Side-chain replacements in a nanobody against a Roadblock/LC7 domain

The target was a Roadblock/LC7 domain-containing protein from Roseobacteraceae.

Target sequence: MTHDDLSRFRAGIGTCELLTLVDLSTGTVLMSDSDVHFGQERLDHLCDLARSVFTGDLAATGTAILAGPTGSRVFVQSPDDATEVLCGLFGPAADLGAACAAGAALFHRDRVA

Starting nanobody, numbered sequentially rather than by an antibody scheme: EVQLVESGGGVVQPGGSLRLSCAASGFSLSTSLNYWYRQAAGIERELIASILSPRAIYYVDSVKGRFTISRDNSENTMYLQMNSLRAEDTGLYYCASEKLVAAADVERAPHYWGQGTLVTVSS

Modelled complex:
Amino acid sequence: MTHDDLSRFRAGIGTCELLTLVDLSTGTVLMSDSDVHFGQERLDHLCDLARSVFTGDLAATGTAILAGPTGSRVFVQSPDDATEVLCGLFGPAADLGAACAAGAALFHRDRVA
Amino acid sequence: EVQLVESGGGVVQPGGSLRLSCAASGFSLSTSLNYWYRQAAGIERELIASILSPRAIYYVDSVKGRFTISRDNSENTMYLQMNSLRAEDTGLYYCASEKLVAAADVERAPHYWGQGTLVTVSS
């Protein structure tokens, strides 16, 4: 997965404000792409959410969504490495099903090359 | 029936403290991202704090160190402890919740709002 992959994702999902790949084992951002600057505190919070969303029934799904009136957050866990999570912030009109599918495809592309 | 009911608002002097409560019924706060928002007169509603879990808590800078968000899952109630209150903290305080869902359930991802509780910091 490259920075260009993130940029193409965001171009294809028109309301994606931020796409970031995080490593939950270190609590760090591996790469990110956004139109606007996101402060470290906001990115740290997104990592905290990414650690917390795959609980209970969601732990086996590999995807989790928080859909709110001001926008949505989508978390897609790597199928090969549970510590890698793709995190996206979207505006209220985003097609979240398409976002989840495109996010999963980014991990699949890495596997197949 | 789903409800969020805020309580604990009132009038305090600058430097004072209040504790707000948000009692939920009809759904569990433990599987939701829960928020406190506030709205001053003539201003858009602003997020002030959120909690998904003890390790996933957020505060805006203006309240950091003065306000503490917490949740009691056994009582299905969220709290906001407000210390060192200032005149600019005056406003209507709302709790809100966003349900955490899988991709298959995204069309059923509800969000809820309370009616608000008024906090006045008199100067």

All structures and binding outcomes described here were computed, not measured.

The first mutant combined L33F in CDR1 with S50L and A56H in CDR2. Next to the parent, meaning the best design so far, it was predicted to bind far worse. In the parent, Leu33 lay against target Leu49 and Leu66, Ala56 rested on target Asp48 and Leu49, and Ser50 grazed target His45. The mutant could not be placed reliably. All three side chains had grown, suggesting crowding, although none could be blamed individually.

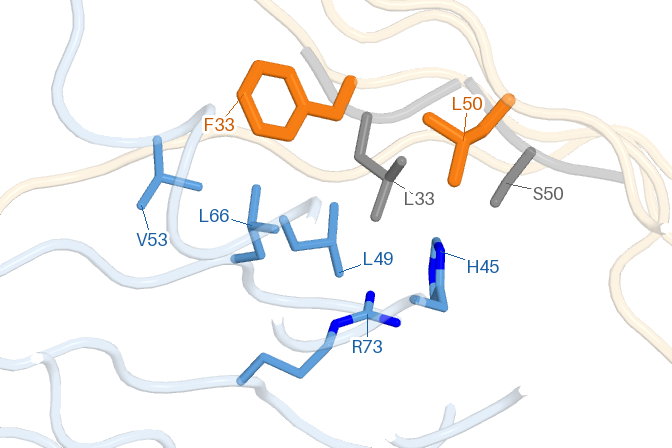
L33F and S50L near target His45, Leu49 and Leu66, with old side chains gray, new ones orange and target residues blue. In every panel, a dashed line is a polar contact in that particular model; the description keeps to bonds found in a majority of the models.

After Y58W in CDR2 and V106T in CDR3, the modelled interface was much less stable. Tyr58 had leaned on target His45, and Val106 on target Ile65 and Leu96. No dependable complex emerged, perhaps because the larger ring fitted poorly or because threonine brought a hydroxyl to a nonpolar patch.

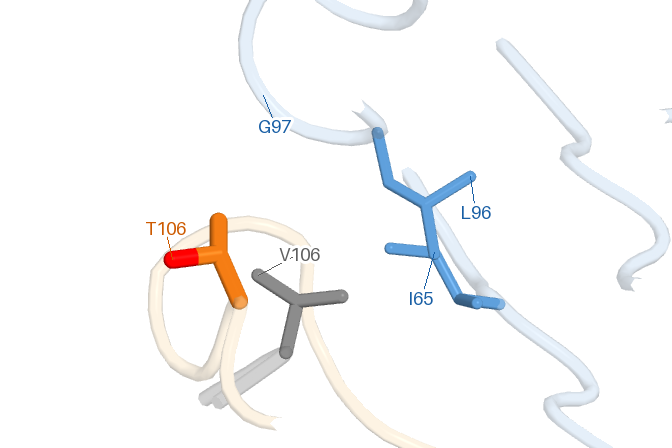
V106T beside target Ile65 and Leu96.

With L100I alone in CDR3, predicted engagement of the target waned sharply. Leu100 had nestled among target Val53, Leu58 and Leu66, whereas the mutant found no convincing position. Isoleucine is as large as leucine and similarly hydrophobic but branches nearer the backbone, so this site apparently selected for shape.

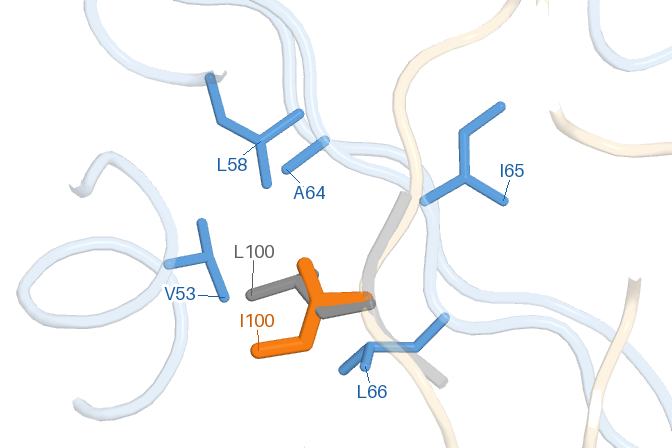
L100I among target Val53, Leu58 and Leu66.

The CDR3 mutant E98W was computed to be a far weaker binder than the parent. Glu98 had lain along target Ala67 and Gly68 and formed a salt bridge with target Arg73. Tryptophan removed the charge and added bulk, either of which might explain why the binding geometry became uncertain.

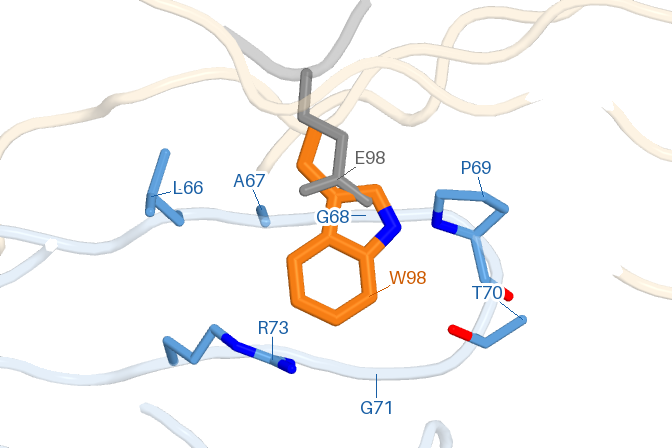
E98W near target Ala67, Gly68 and Arg73.

With L52V and R55N in CDR2 and V101Y in CDR3, expected affinity decreased greatly. Leu52 had covered Leu49 and Ser52 on a target helix, while Arg55 scarcely reached target Asp48. Val101 had packed against Ile65 on a target strand, their backbones sharing a hydrogen bond. Without a trustworthy mutant structure, effects at the helix and strand could not be separated.

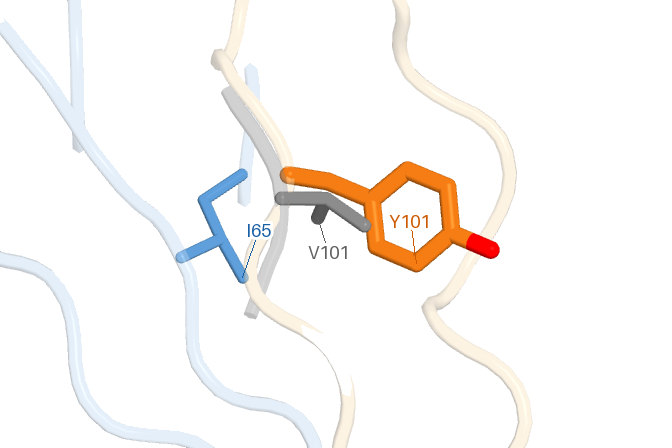
V101Y beside target Ile65.

Compared with the parent, the CDR2 mutant carrying L52T, R55L and Y59F was predicted to bind much worse. It had no well-defined placement. Arg55 and Tyr59 had only skimmed target Asp48 and Glu41, respectively, so shortening Leu52 on the target helix was a plausible cause, though it was not tested alone.

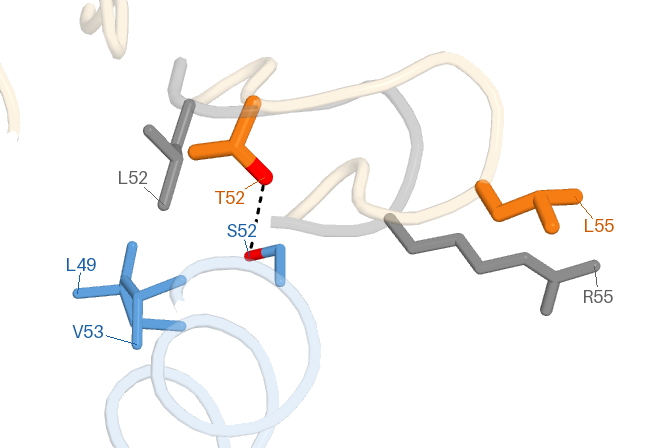
L52T and R55L near target Leu49, Ser52 and Val53.

The computed interface after I57L in CDR2 and V101T and A102L in CDR3 was less stable. Leu57 gained a backbone hydrogen bond to target His45, and Leu102 remained marginal. Thr101 kept the backbone bond to target Ile65 but lost the packing. Elsewhere, Ala103 lost its hydrogen bond to target Thr63 and its contact with target Cys100, and Val106 left Ile65. New packing on target Leu58 and Ala64 apparently did not offset this loosening of CDR3.

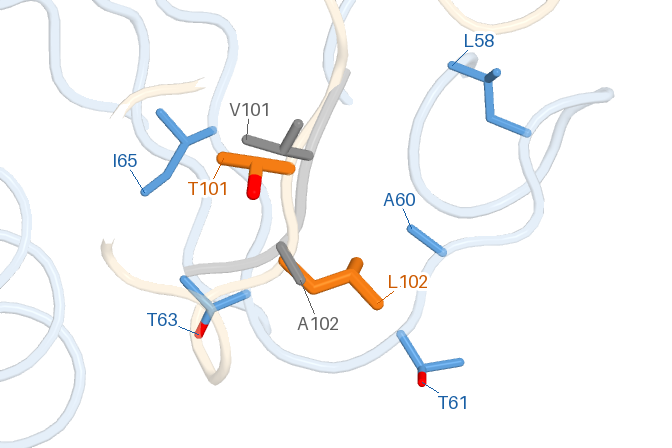
V101T and A102L near target Ala60, Thr63 and Ile65.

Modelled engagement fell steeply with S50R, L52Y and V106N, and the nanobody's orientation was unresolved. Two larger side chains replaced those facing target His45, Leu49 and Ser52, and a polar amide replaced the valine on target Ile65 and Leu96. Both crowding and lost hydrophobic contact were possible causes.

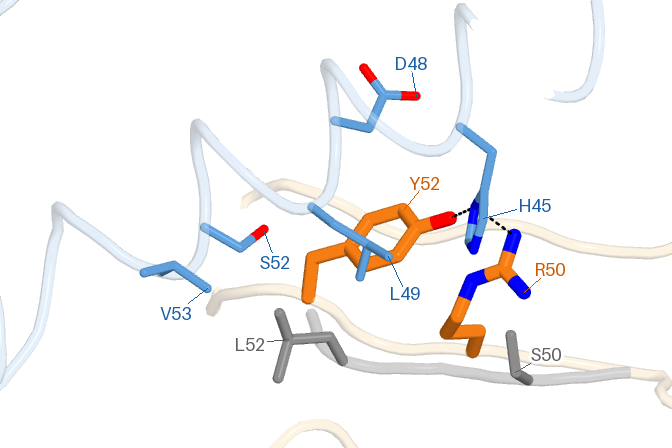
L52Y and S50R near target His45, Leu49 and Ser52.

The CDR3 mutant A102Y was predicted to be a weaker binder than the parent. Alanine had made only glancing contacts, whereas tyrosine packed on target Ala60, and binder Thr31 and Leu52 reached target Leu58. However, Ala103 exchanged its backbone hydrogen bond to target Thr63 for simple packing. That bond may have been worth more than the added contacts.

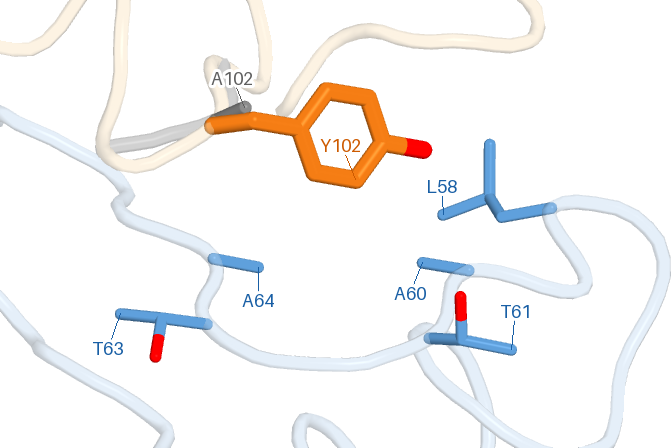
A102Y near target Leu58, Ala60 and Thr63.

Computed affinity decreased markedly with E98M, L100I and A109Y, all in CDR3. Methionine could not preserve the salt bridge to target Arg73, and Ala109 had only brushed target Ala67. No credible complex was obtained, a result that L100I had already produced alone.

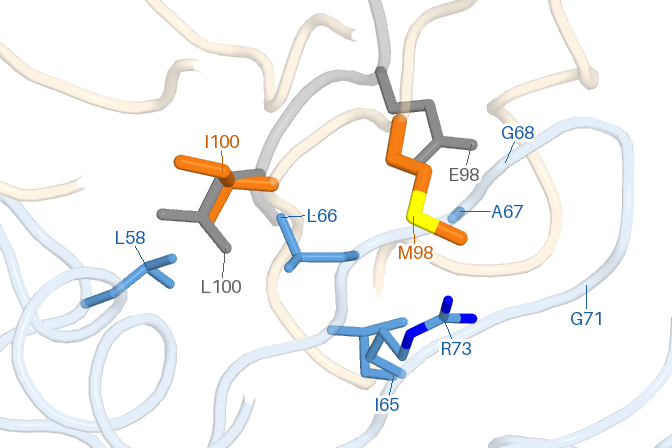
E98M and L100I near target Leu58, Leu66 and Arg73.

Next to the parent, the S50K mutant was predicted to bind worse. Serine had hardly touched target His45, yet lysine left the nanobody without a reliable position. Every larger residue tried here fared poorly, suggesting limited room, and the positive charge may also have been unwelcome near target Arg73.

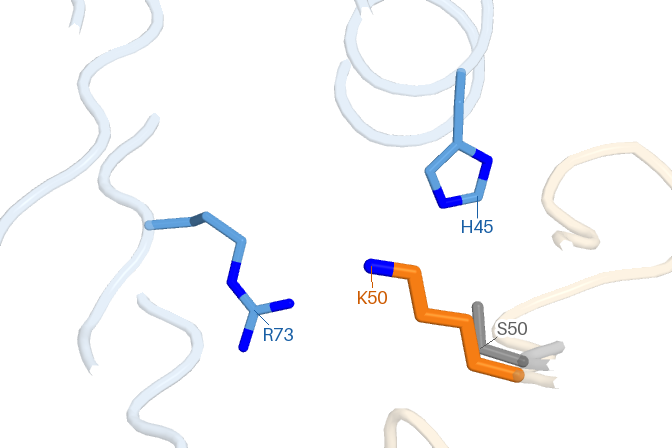
S50K near target His45 and Arg73.

After E98T, the modelled interface was less stable. Threonine packed on target Leu66 and Ala67, but the salt bridge to target Arg73 was gone. Because this single replacement added no bulk, it pointed more directly than E98W to the value of the charge pair.

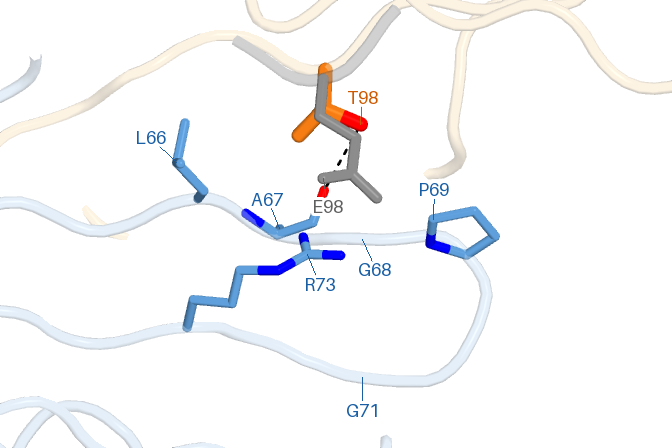
E98T beside target Leu66, Ala67 and Arg73.

Predicted engagement waned greatly with S50F and A56G, and no clear binding arrangement remained. Phenylalanine may have crowded target His45, while glycine removed the methyl group that had rested on target Asp48 and Leu49.

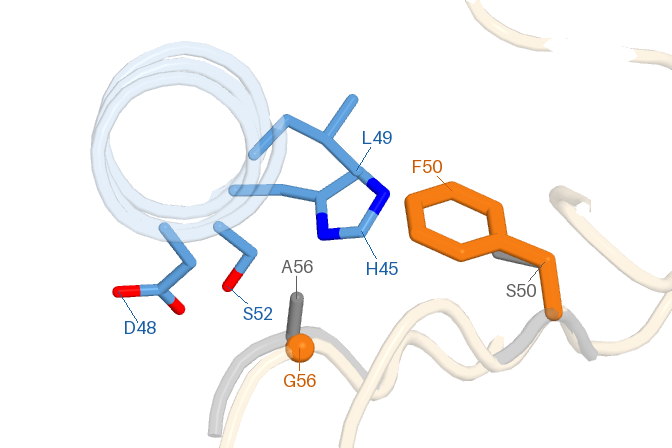
A56G and S50F, laid onto the parent's pose, near target His45, Asp48 and Leu49.

The mutant bearing Y58E, E98W and V106P was expected to be a much weaker binder than the parent. It could not be positioned with confidence. E98W had sufficed for that earlier, so the cost of removing the ring from target His45, or of putting proline beside target Ile65, remained unknown.

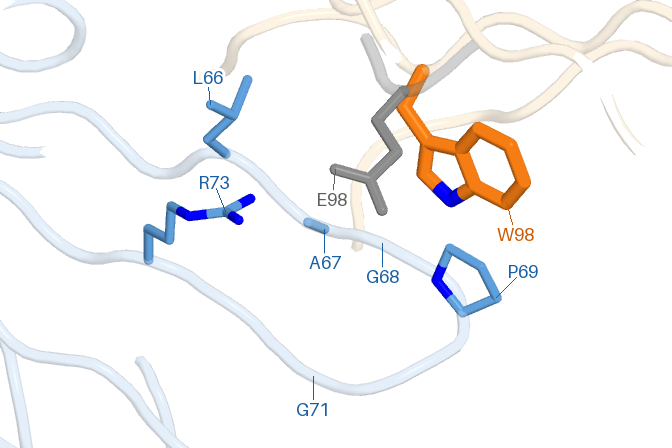
E98W near target Leu66, Gly68 and Arg73.

With E98D and L100I, predicted affinity dropped steeply, and the complex was again poorly defined. Aspartate retained the charge that had paired with target Arg73, on a shorter arm, but the accompanying L100I obscured whether it could serve.

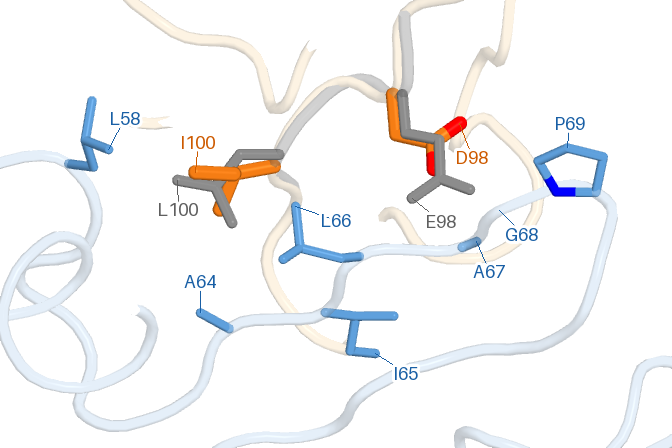
E98D and L100I near target Leu58, Leu66 and Ala67.

Compared with the parent, the mutant with R55T, A102P and A103L was predicted to bind better. Ala103 had touched target Cys100, and the longer Leu103 spread over target Ile65, Leu96, Gly97 and Cys100, although the hydrogen bond to target Thr63 disappeared and binder Val106 left Leu96. Thr55 and Pro102 made only faint contact, while binder Thr31 and Leu52 gained target Leu58, and Leu100 gained target Ala64. Fuller coverage of a hydrophobic patch was a likely benefit, and proline may have stiffened CDR3, but neither effect was isolated. All three replacements passed into the new parent.

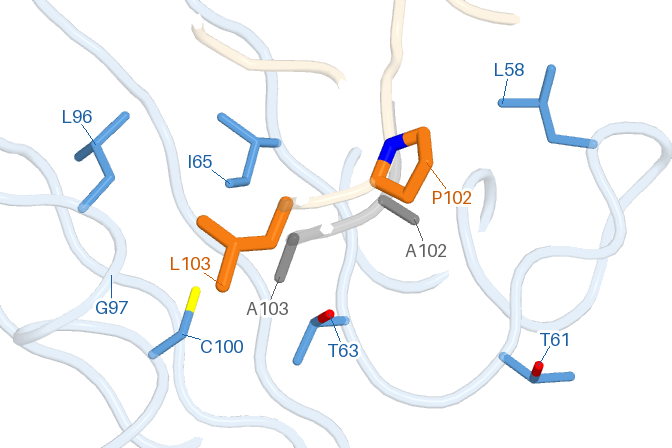
A103L and A102P near target Thr63, Ile65, Leu96 and Cys100.

The computed interface after H111Y in CDR3 was more stable. Both rings packed on Pro69 in a target loop, but tyrosine offers a broader aromatic face, which probably suited the proline better. Contact with target Leu58 passed from binder Thr31 and Leu52 to Pro102, and Glu98 traded packing on target Gly68 for Leu66. H111Y was carried forward.

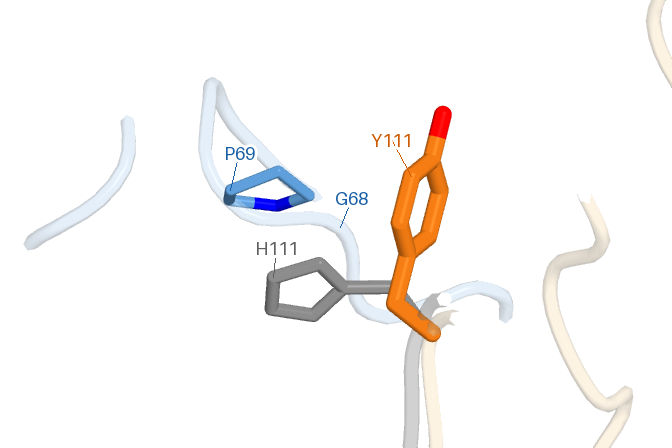
H111Y beside target Gly68 and Pro69.

With Y58S, L100F and L103F, modelled engagement weakened sharply, and no reliable complex was found. Serine removed the ring lying on target His45. The phenylalanines may have been too bulky for the leucine sites, one around target Val53 and Leu66 and the other around target Ile65 and Cys100.

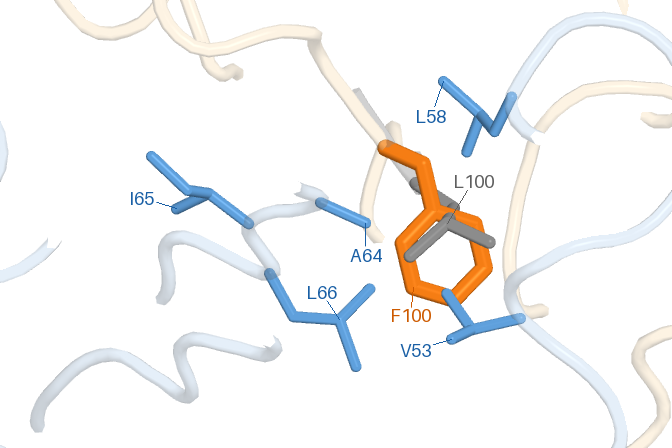
L100F among target Val53, Leu58 and Leu66.

The mutant with I57V in CDR2 and P110G in CDR3 was predicted to be a stronger binder than the parent. Direct contacts did not explain this, since binder position 57 still only grazed target His45 and position 110 made no lasting contact. Elsewhere, Pro102 reached target Thr61 and Leu103 gained a backbone hydrogen bond to target Thr63, while Val101 lost its packing on target Ile65. CDR3 may have settled differently. Both replacements were kept.

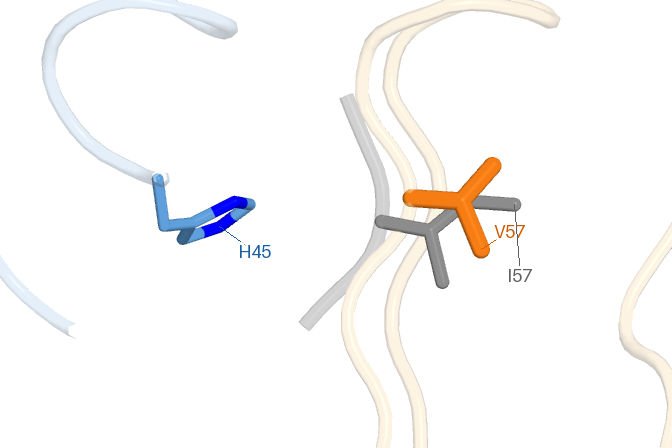
I57V near target His45.

The best design thus carried R55T, I57V, A102P, A103L, P110G and H111Y. It was predicted to bind far better than the starting nanobody, with moderate confidence in the modelled interface.

Final sequence: EVQLVESGGGVVQPGGSLRLSCAASGFSLSTSLNYWYRQAAGIERELIASILSPTAVYYVDSVKGRFTISRDNSENTMYLQMNSLRAEDTGLYYCASEKLVPLADVERAGYYWGQGTLVTVSS

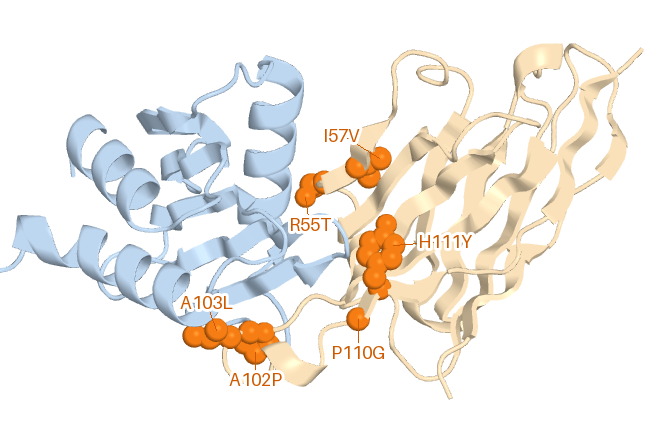
The final complex, with the target pale blue, the binder pale orange and side chains that differ from the start as orange spheres.

Against this target, the predictions favored a largely hydrophobic CDR3 whose backbone hydrogen-bonded to target Thr63 and Ile65. They preferred leucine at binder position 100, among target Val53, Leu58 and Leu66, glutamate at 98 opposite target Arg73, and tyrosine at 111 on target Pro69. Pro102 and Leu103 were favored together with Thr55, as was Val57 with Gly110. Binder Leu33, Leu52, Ala56 and Tyr58 covered the target's helical surface and, like the nonpolar Val106, seemed best retained, although they were changed only in combinations. The predictions argued against large residues at binder position 50, isoleucine at 100, loss of the negative charge at 98 and bulky side chains at 102.